# Shaping a minibinder against a Williamsoniiplasma luminosum ribonuclease

The target was a ribonuclease from Williamsoniiplasma luminosum. The binding site combined its N-terminal tail and adjoining strand with a neighbouring patch of loops and helices.

Target sequence: MVQPKVNMLKLKNRILFDHNIRQQHQVQIISGSDEAGRGAMAGPIVVASVILPLDYENVEIKDSKLINQNQRKLLFDEIKKIALSYAIEIIPASVVDVLNPKQASIVGMINSIKKLSISPEISLIDGEKLNDPKINSLQLIKGDNLSQSIAAASILAKVTRDEIMKDLDQKHPGYDWAQNKGYVTVDHQERLKVHGISPEHRKSYAPVKKYL

Starting minibinder, 94 residues: MSAETERLVRELERSPKDVNWIAARAERGRDEDGDIEYRLDINAEELNGDIILLTATVDTERDLEIWLRELIAAARAGKLVRHMERAAEASAAQ

Computed backbone of the complex, before any changes:
Amino acid sequence: MVQPKVNMLKLKNRILFDHNIRQQHQVQIISGSDEAGRGAMAGPIVVASVILPLDYENVEIKDSKLINQNQRKLLFDEIKKIALSYAIEIIPASVVDVLNPKQASIVGMINSIKKLSISPEISLIDGEKLNDPKINSLQLIKGDNLSQSIAAASILAKVTRDEIMKDLDQKHPGYDWAQNKGYVTVDHQERLKVHGISPEHRKSYAPVKKYL
Amino acid sequence: MSAETERLVRELERSPKDVNWIAARAERGRDEDGDIEYRLDINAEELNGDIILLTATVDTERDLEIWLRELIAAARAGKLVRHMERAAEASAAQ
Repeated sequence: MVQPKVNMLKLKNRILFDHNIRQQHQVQIISGSDEAGRGAMAGPIVVASVILPLDYENVEIKDSKLINQNQRKLLFDEIKKIALSYAIEIIPASVVDVLNPKQASIVGMINSIKKLSISPEISLIDGEKLNDPKINSLQLIKGDNLSQSIAAASILAKVTRDEIMKDLDQKHPGYDWAQNKGYVTVDHQERLKVHGISPEHRKSYAPVKKYL
Repeated sequence: MSAETERLVRELERSPKDVNWIAARAERGRDEDGDIEYRLDINAEELNGDIILLTATVDTERDLEIWLRELIAAARAGKLVRHMERAAEASAAQ
């Protein structure tokens, strides 16, 4: 019988998670960061970072994928209004091709954190380890399900990216990016066969490469 | 981490019946004395909405794989949360 050293904690919600981080690390100012569009074959990666007020509580802020489009837009407007600071980085497809998606996400997170008007004492990250010694970061698995700050960042990134994809759909009609958001769907691949590769397609991604 | 450990982590994530979602990650690291240790992080939401954060460490990757198989068995039986609670209680009593 294996006897691991186990530490286990139960928390009632995402607001208490952020509070627990503040208490555990003896800090007040924390940020949350998240990305949208890393898996898409067209369009940018969008990264957001946000600092919420210490006393802000809204249980409706949760993973952007769990919220309908209208509610996401309302929460997007609310977060921008109440945040102490936020920053959004847009990393175009051509830059994703140069860096690769992992590095592009890391660069976007570092840059968005550094653009905050208040320097966070700890930055909560959903996804990749940042490897920047000037940023005190904590990487969380499924961080957008754990942290209100990360969940707020996920809403900022998702809504921003969806609007960019709507604008790009108007500029490059024929790929239906307003619906598929640039992701690898059967419909998007069929349109790629008909219309060829656009400047917004990520040429380094396997589904796009086969049409080069 | 080994391919078998990564496979077991993904299987654990697909196995439970007593949580709304689960995510896990295994990694090799070093303890406070600089000795190699293997860490498993588990984040989950119980059906009642409570968030579970669990960290477990063992001395070898083989022991981690054994424990992952125990967790998977508990998960398939709908007993993952109870199994994790018992493991944490046993660890605290040491």

The binder's third strand paired with the target through backbone hydrogen bonds to target Lys5, Asn7, Leu9 and Leu11. Its first two strands covered the patch around target Ile141 and Leu146, while its second and third helices met the tail and strand.

All structures and binding outcomes here are predictions, with no measured affinities behind them. Each trial added mutations to the current lead, initially the starting design, and was judged against it.

## The second strand and the helices

Trial 1 combined P16A, N43D and M84L, and was predicted to bind worse. Binder Asn43 had rested against target Ile141 and hydrogen-bonded to its backbone. Aspartate, which lacks the amide donor, kept only the contact with target Leu146. Binder Leu84 also scarcely reached target Met8, which methionine had covered, while loop position 16 made no lasting contact. Either interface change could have been responsible.

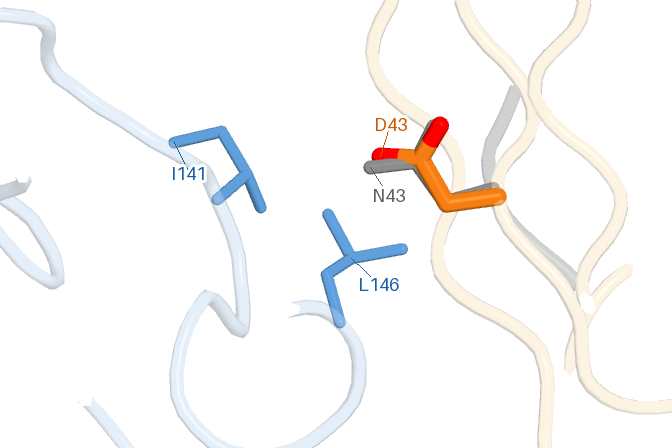
N43D near target Ile141 and Leu146, with the old side chain gray, the new one orange and target residues blue. Throughout, dashed lines are the polar contacts of just the one model drawn; the text follows the consensus of the predictions, so the two can differ.

In trial 2, T5V, W67Y and E70R left predicted binding about the same and were not kept. On the binder's second helix, Trp67 had touched target Val2, Pro4 and Val6, whereas the smaller tyrosine reached only Pro4. Binder position 70 stayed marginal, position 5 stayed off the interface, and Met84 lost target Met8. The tryptophan's broad reach therefore seemed dispensable.

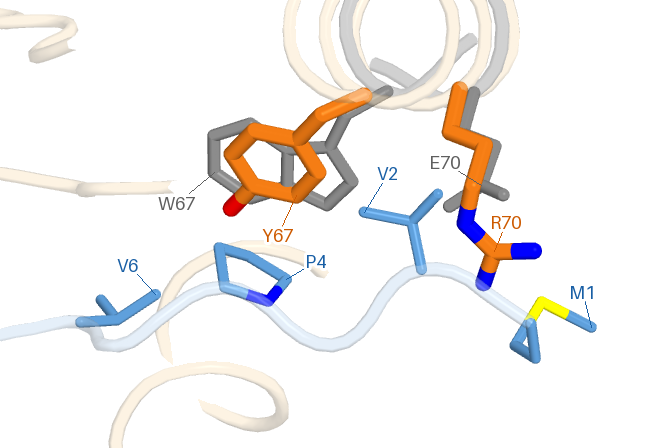
W67Y and E70R beside target Met1, Val2, Pro4 and Val6.

Trial 3, E70I with S91W, underperformed in silico. Ser91, on the binder's third helix, had hydrogen-bonded to the backbone of target Val6, but tryptophan only leaned on target Lys5. Binder Ile70 made no lasting contact, and Met84 again lost target Met8. A small hydroxyl may suit this stretch of backbone better than a bulky ring.

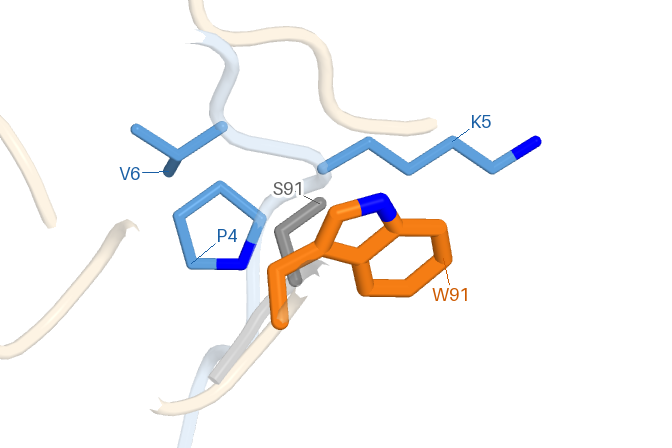
S91W beside target Pro4, Lys5 and Val6.

## The sheet and its flanks

A23V and S91N, in trial 4, were together expected to hurt binding. Ala23, on the binder's first strand, had sat against target Lys142. The variant could not be placed reliably on the target, so its contacts were unknown. Branched valine may have crowded the lysine, or asparagine may have missed the serine's hydrogen bond.

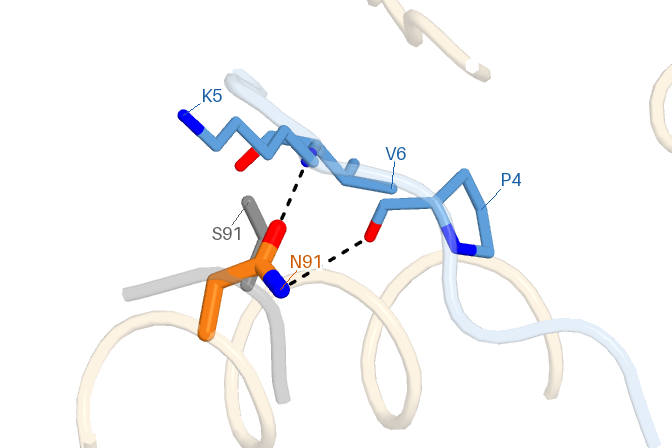
S91N with target Pro4, Lys5 and Val6.

Trial 5 paired A23R with L53S, and modelled binding worsened. Leu53, on the binder's pairing strand, had nestled among target Leu9, Phe17 and Leu146. No dependable complex emerged. Serine would probably leave that hydrophobic cluster unfilled, while arginine would bring bulk and positive charge next to target Lys142.

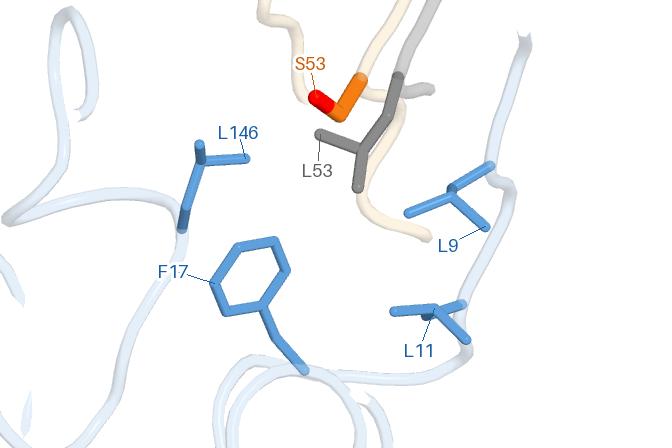
L53S with target Leu9, Leu11, Phe17 and Leu146.

With I51M and W67Q, trial 6 was predicted to bind worse. Binder Met51 kept the backbone hydrogen bond to target Leu11, but its side chain shifted from that leucine to target Leu146. Binder Gln67 touched only target Pro4. The binder's Trp21, Leu53 and Ile66 also lost packing against target Leu146, Leu9 and Val2, respectively, suggesting that the disturbance spread beyond the mutated sites.

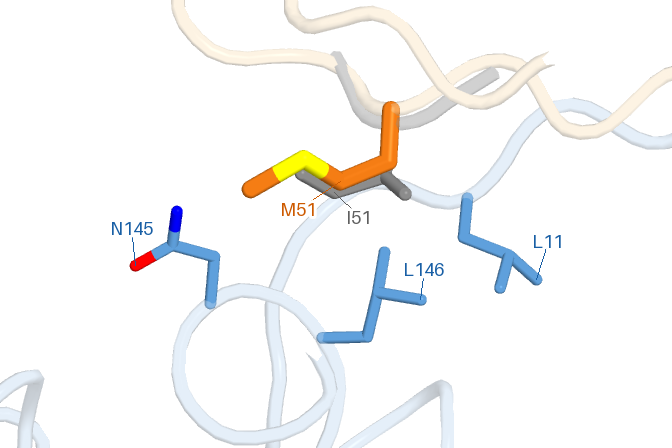
I51M near target Leu11, Asn145 and Leu146.

Trial 7 introduced W21N and V58W and underperformed in silico. Binder Trp21 had spanned target Lys142, Asn145 and Leu146, and binder Val58 had met target Pro4. The variant's placement was uncertain. Losing a broad aromatic surface at position 21 was a plausible cause, though this trial could not separate it from the added bulk at 58.

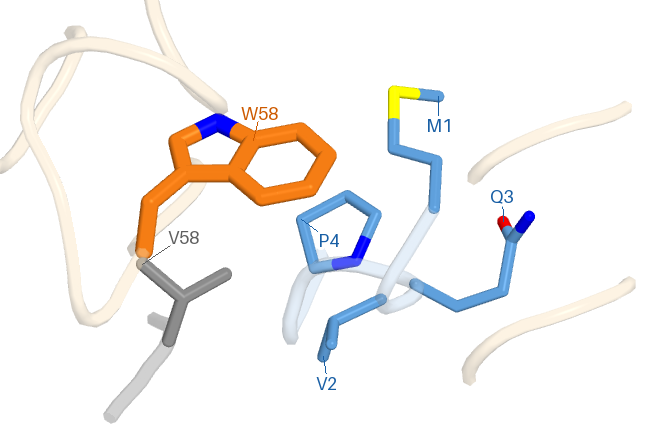
V58W with target Met1, Val2, Gln3 and Pro4.

Predicted binding fell when trial 8 brought A23R and N43D together. There was no trustworthy model of the new contacts, but both mutations faced the target loop holding Ile141 and Lys142. Arginine may have crowded or repelled the lysine, while aspartate may have forfeited the backbone hydrogen bond, as in trial 1.

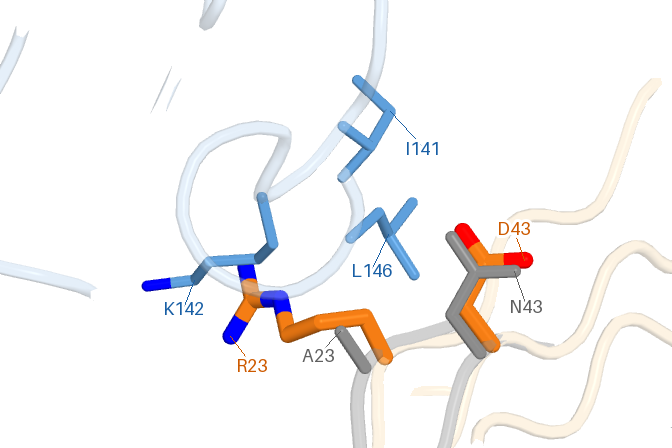
N43D and A23R with target Ile141, Lys142 and Leu146.

Trial 9 combined A23G with V58W and was predicted to bind far better, becoming the current lead. Binder Gly23 only grazed target Ile141 and Lys142, and binder Trp58 lay against target Pro4, as valine had. The binder's Asn43, Ile66 and Trp67 lost packing against target Ile141, Val2 and Val6, respectively, so the contacts alone did not explain the gain.

Aromatic rings often stack well on proline, and glycine may have given the target loop room, consistent with the setbacks involving larger residues at 23. Neither mutation was tested alone, however. V58W had also appeared in trial 7, a reminder that one combination cannot settle a mutation's worth.

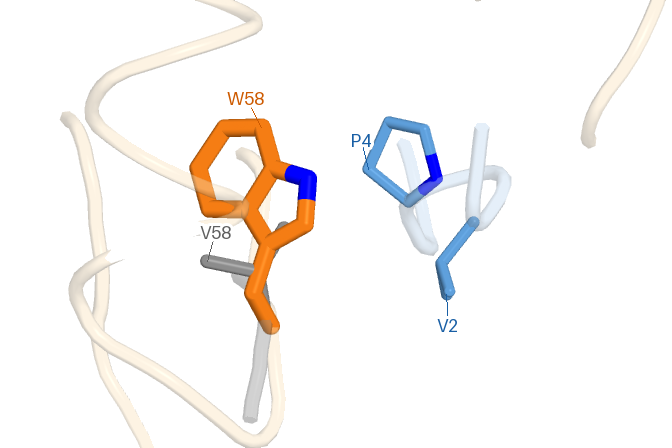
V58W beside target Val2 and Pro4.

## The rim of the interface

In trial 10, D50S, W67N and R82L outperformed the current lead in silico, and all were carried forward. Binder Asp50 had formed a salt bridge with target Lys12, which serine merely brushed. Binder Asn67 gave up target Pro4 and only skimmed Val2. Binder position 82 remained off the interface, and Met84 lost target Met8. These losses offered no explanation for the improvement, although exposed salt bridges often contribute little because water competes for both charges.

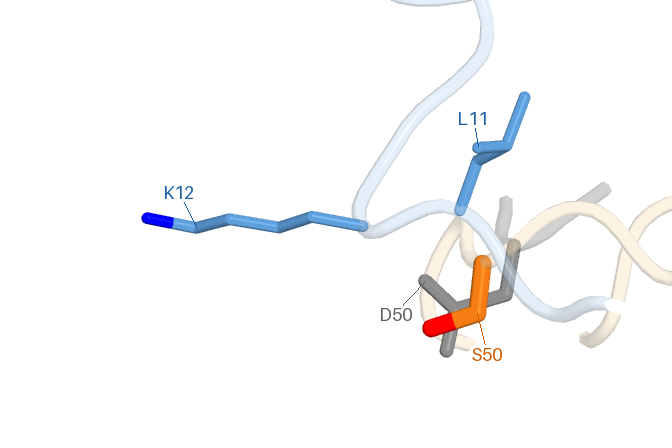
D50S beside target Leu11 and Lys12.

Trial 11 added D41I and A87S, a pair expected to hurt binding greatly. Binder Asp41, on the second strand, had made only glancing contact with target Ile141, as had binder Ala87, on the third helix, with target Val6. The variant had no reliable bound arrangement, and such faint contacts left the large drop unexplained. An effect on the binder's own fold was possible, since serine favors helices less than alanine does.

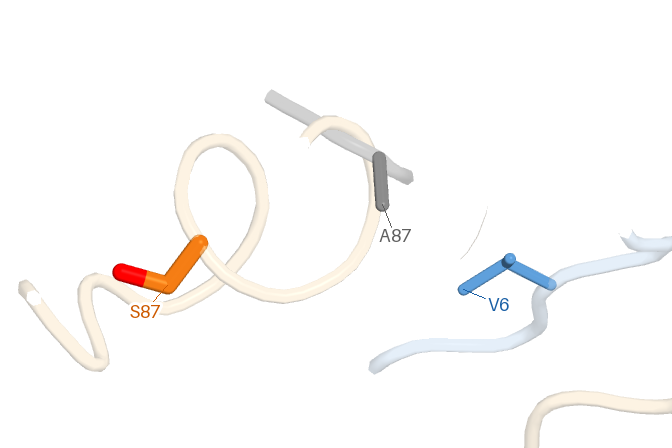
A87S near target Val6, with the variant laid onto the earlier design's pose.

## The surface around target Leu11 and Leu146

N43T and I51Q made trial 12 a far worse binder in the prediction. Binder Thr43 preserved the hydrogen bond to the backbone of target Ile141, and binder Met84 regained target Met8. In the current lead, Ile51 fitted among target Leu11, Asn13, Arg14 and Leu146. Glutamine kept the strand pairing and added a hydrogen bond to the backbone of target Asn145, but its packing shrank to Leu146 alone. The new polar bond probably could not repay the lost nonpolar fit, though a cost from threonine was not excluded.

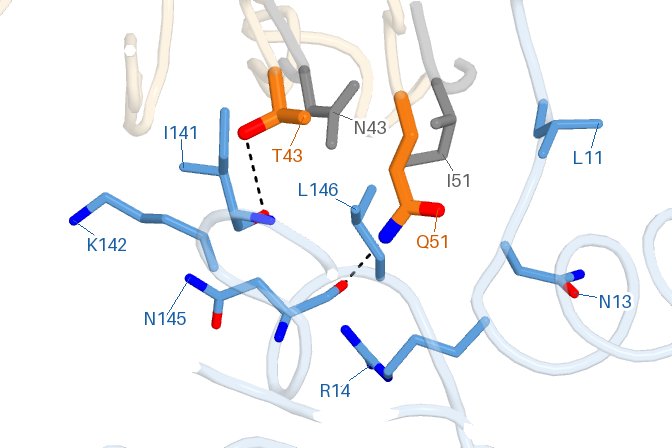
I51Q and N43T among target Leu11, Asn13, Arg14, Ile141, Asn145 and Leu146.

Trial 13, with W21H, I22Q and L53Y, underperformed by a wide margin in silico. Binder His21 kept target Asn145 and reached target Leu66, but released Lys142 and Leu146. Binder Tyr53 held its backbone pairing and its contact with target Leu146, while its side chain left target Leu9 and Phe17. A backbone hydrogen bond appeared between binder Gln22 and target Lys142, as did a salt bridge between binder Glu45 and target Arg14. Again, polar gains apparently failed to offset hydrophobic losses.

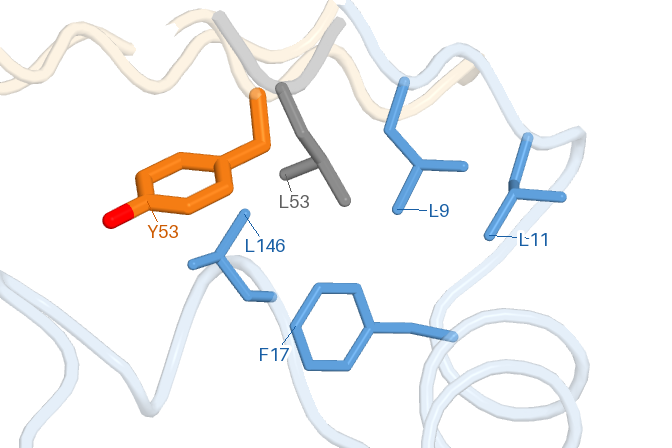
L53Y among target Leu9, Leu11, Phe17 and Leu146.

For W21I and G49Q, in trial 14, computed binding was far worse. Binder Gly49 had lain at the fringe of target Lys12, Asn13 and Arg14, and the variant could not be positioned with confidence. Glutamine may have crowded that edge or strained a backbone shape suited to glycine. Isoleucine, though hydrophobic, would also lack the flat face that binder Trp21 offered the target.

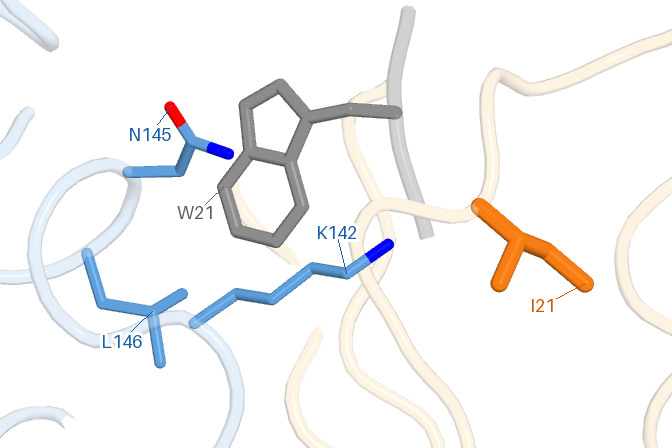
W21I with target Lys142, Asn145 and Leu146.

Trial 15 brought in I51W, I66T and A90H, and was predicted to bind far worse. Binder Ile66 had rested on target Met1, while binder Ala90 had hardly reached target Gln3. With no credible complex to inspect, the cause remained uncertain. Tryptophan may have been too large for the space beside target Leu11, and threonine would offer the target's tail less nonpolar surface.

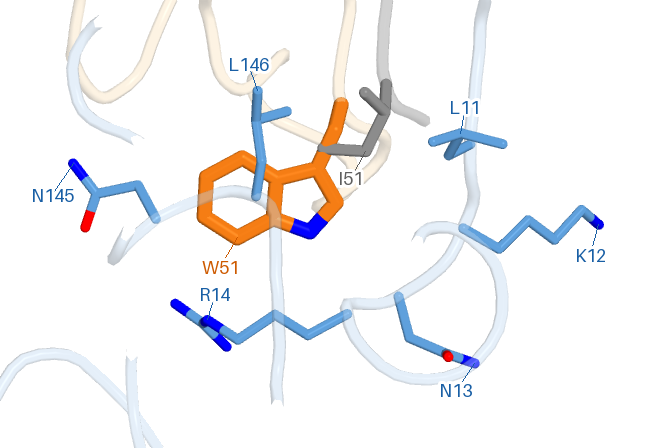
I51W with target Leu11, Lys12, Asn13, Arg14, Asn145 and Leu146.

## The whole interface

The best design came from trial 10 and carried A23G, D50S, V58W, W67N and R82L. It was predicted to bind far better than the starting design, and its interface was modelled with confidence.

Final sequence: MSAETERLVRELERSPKDVNWIGARAERGRDEDGDIEYRLDINAEELNGSIILLTATWDTERDLEINLRELIAAARAGKLVLHMERAAEASAAQ

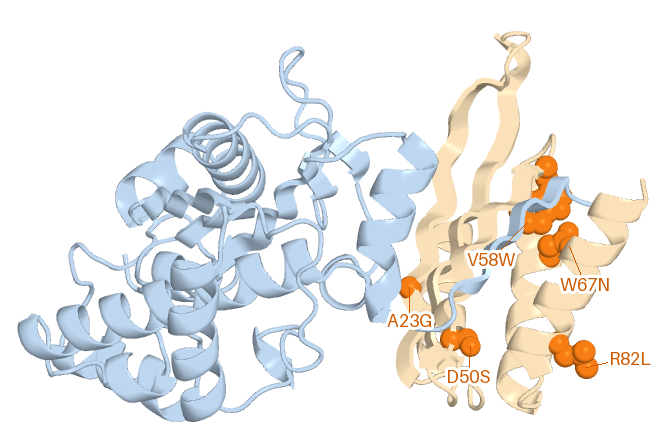
The final complex, with the target pale blue, the binder pale orange and side chains that differ from the start as orange spheres.

The predictions favored a binder that paired with the target's N-terminal strand through the backbones of binder residues 51, 53, 55 and 57. Around target Leu146, they favored the binder's aliphatic Ile51 and Leu53 and broad aromatic Trp21. Binder Ile52, Leu54 and Ala88 covered target Met8, and binder Glu46 and Glu85 formed salt bridges with target Lys10, though these positions were never varied. The binder's compact, polar Asn43 and Ser91 supplied hydrogen bonds to the target backbone.

Glycine at binder position 23, near target Lys142, was favored together with tryptophan at 58, against target Pro4. Neither an acid at binder position 50 nor an aromatic ring at 67 appeared necessary.

Because mutations always came in groups, the warnings remain inferences. On the binder, the predictions disfavored larger residues at 23 or 91, aspartate at 43, and replacements for Trp21, Ile51 or Leu53, even when lost hydrophobic packing came with new polar bonds.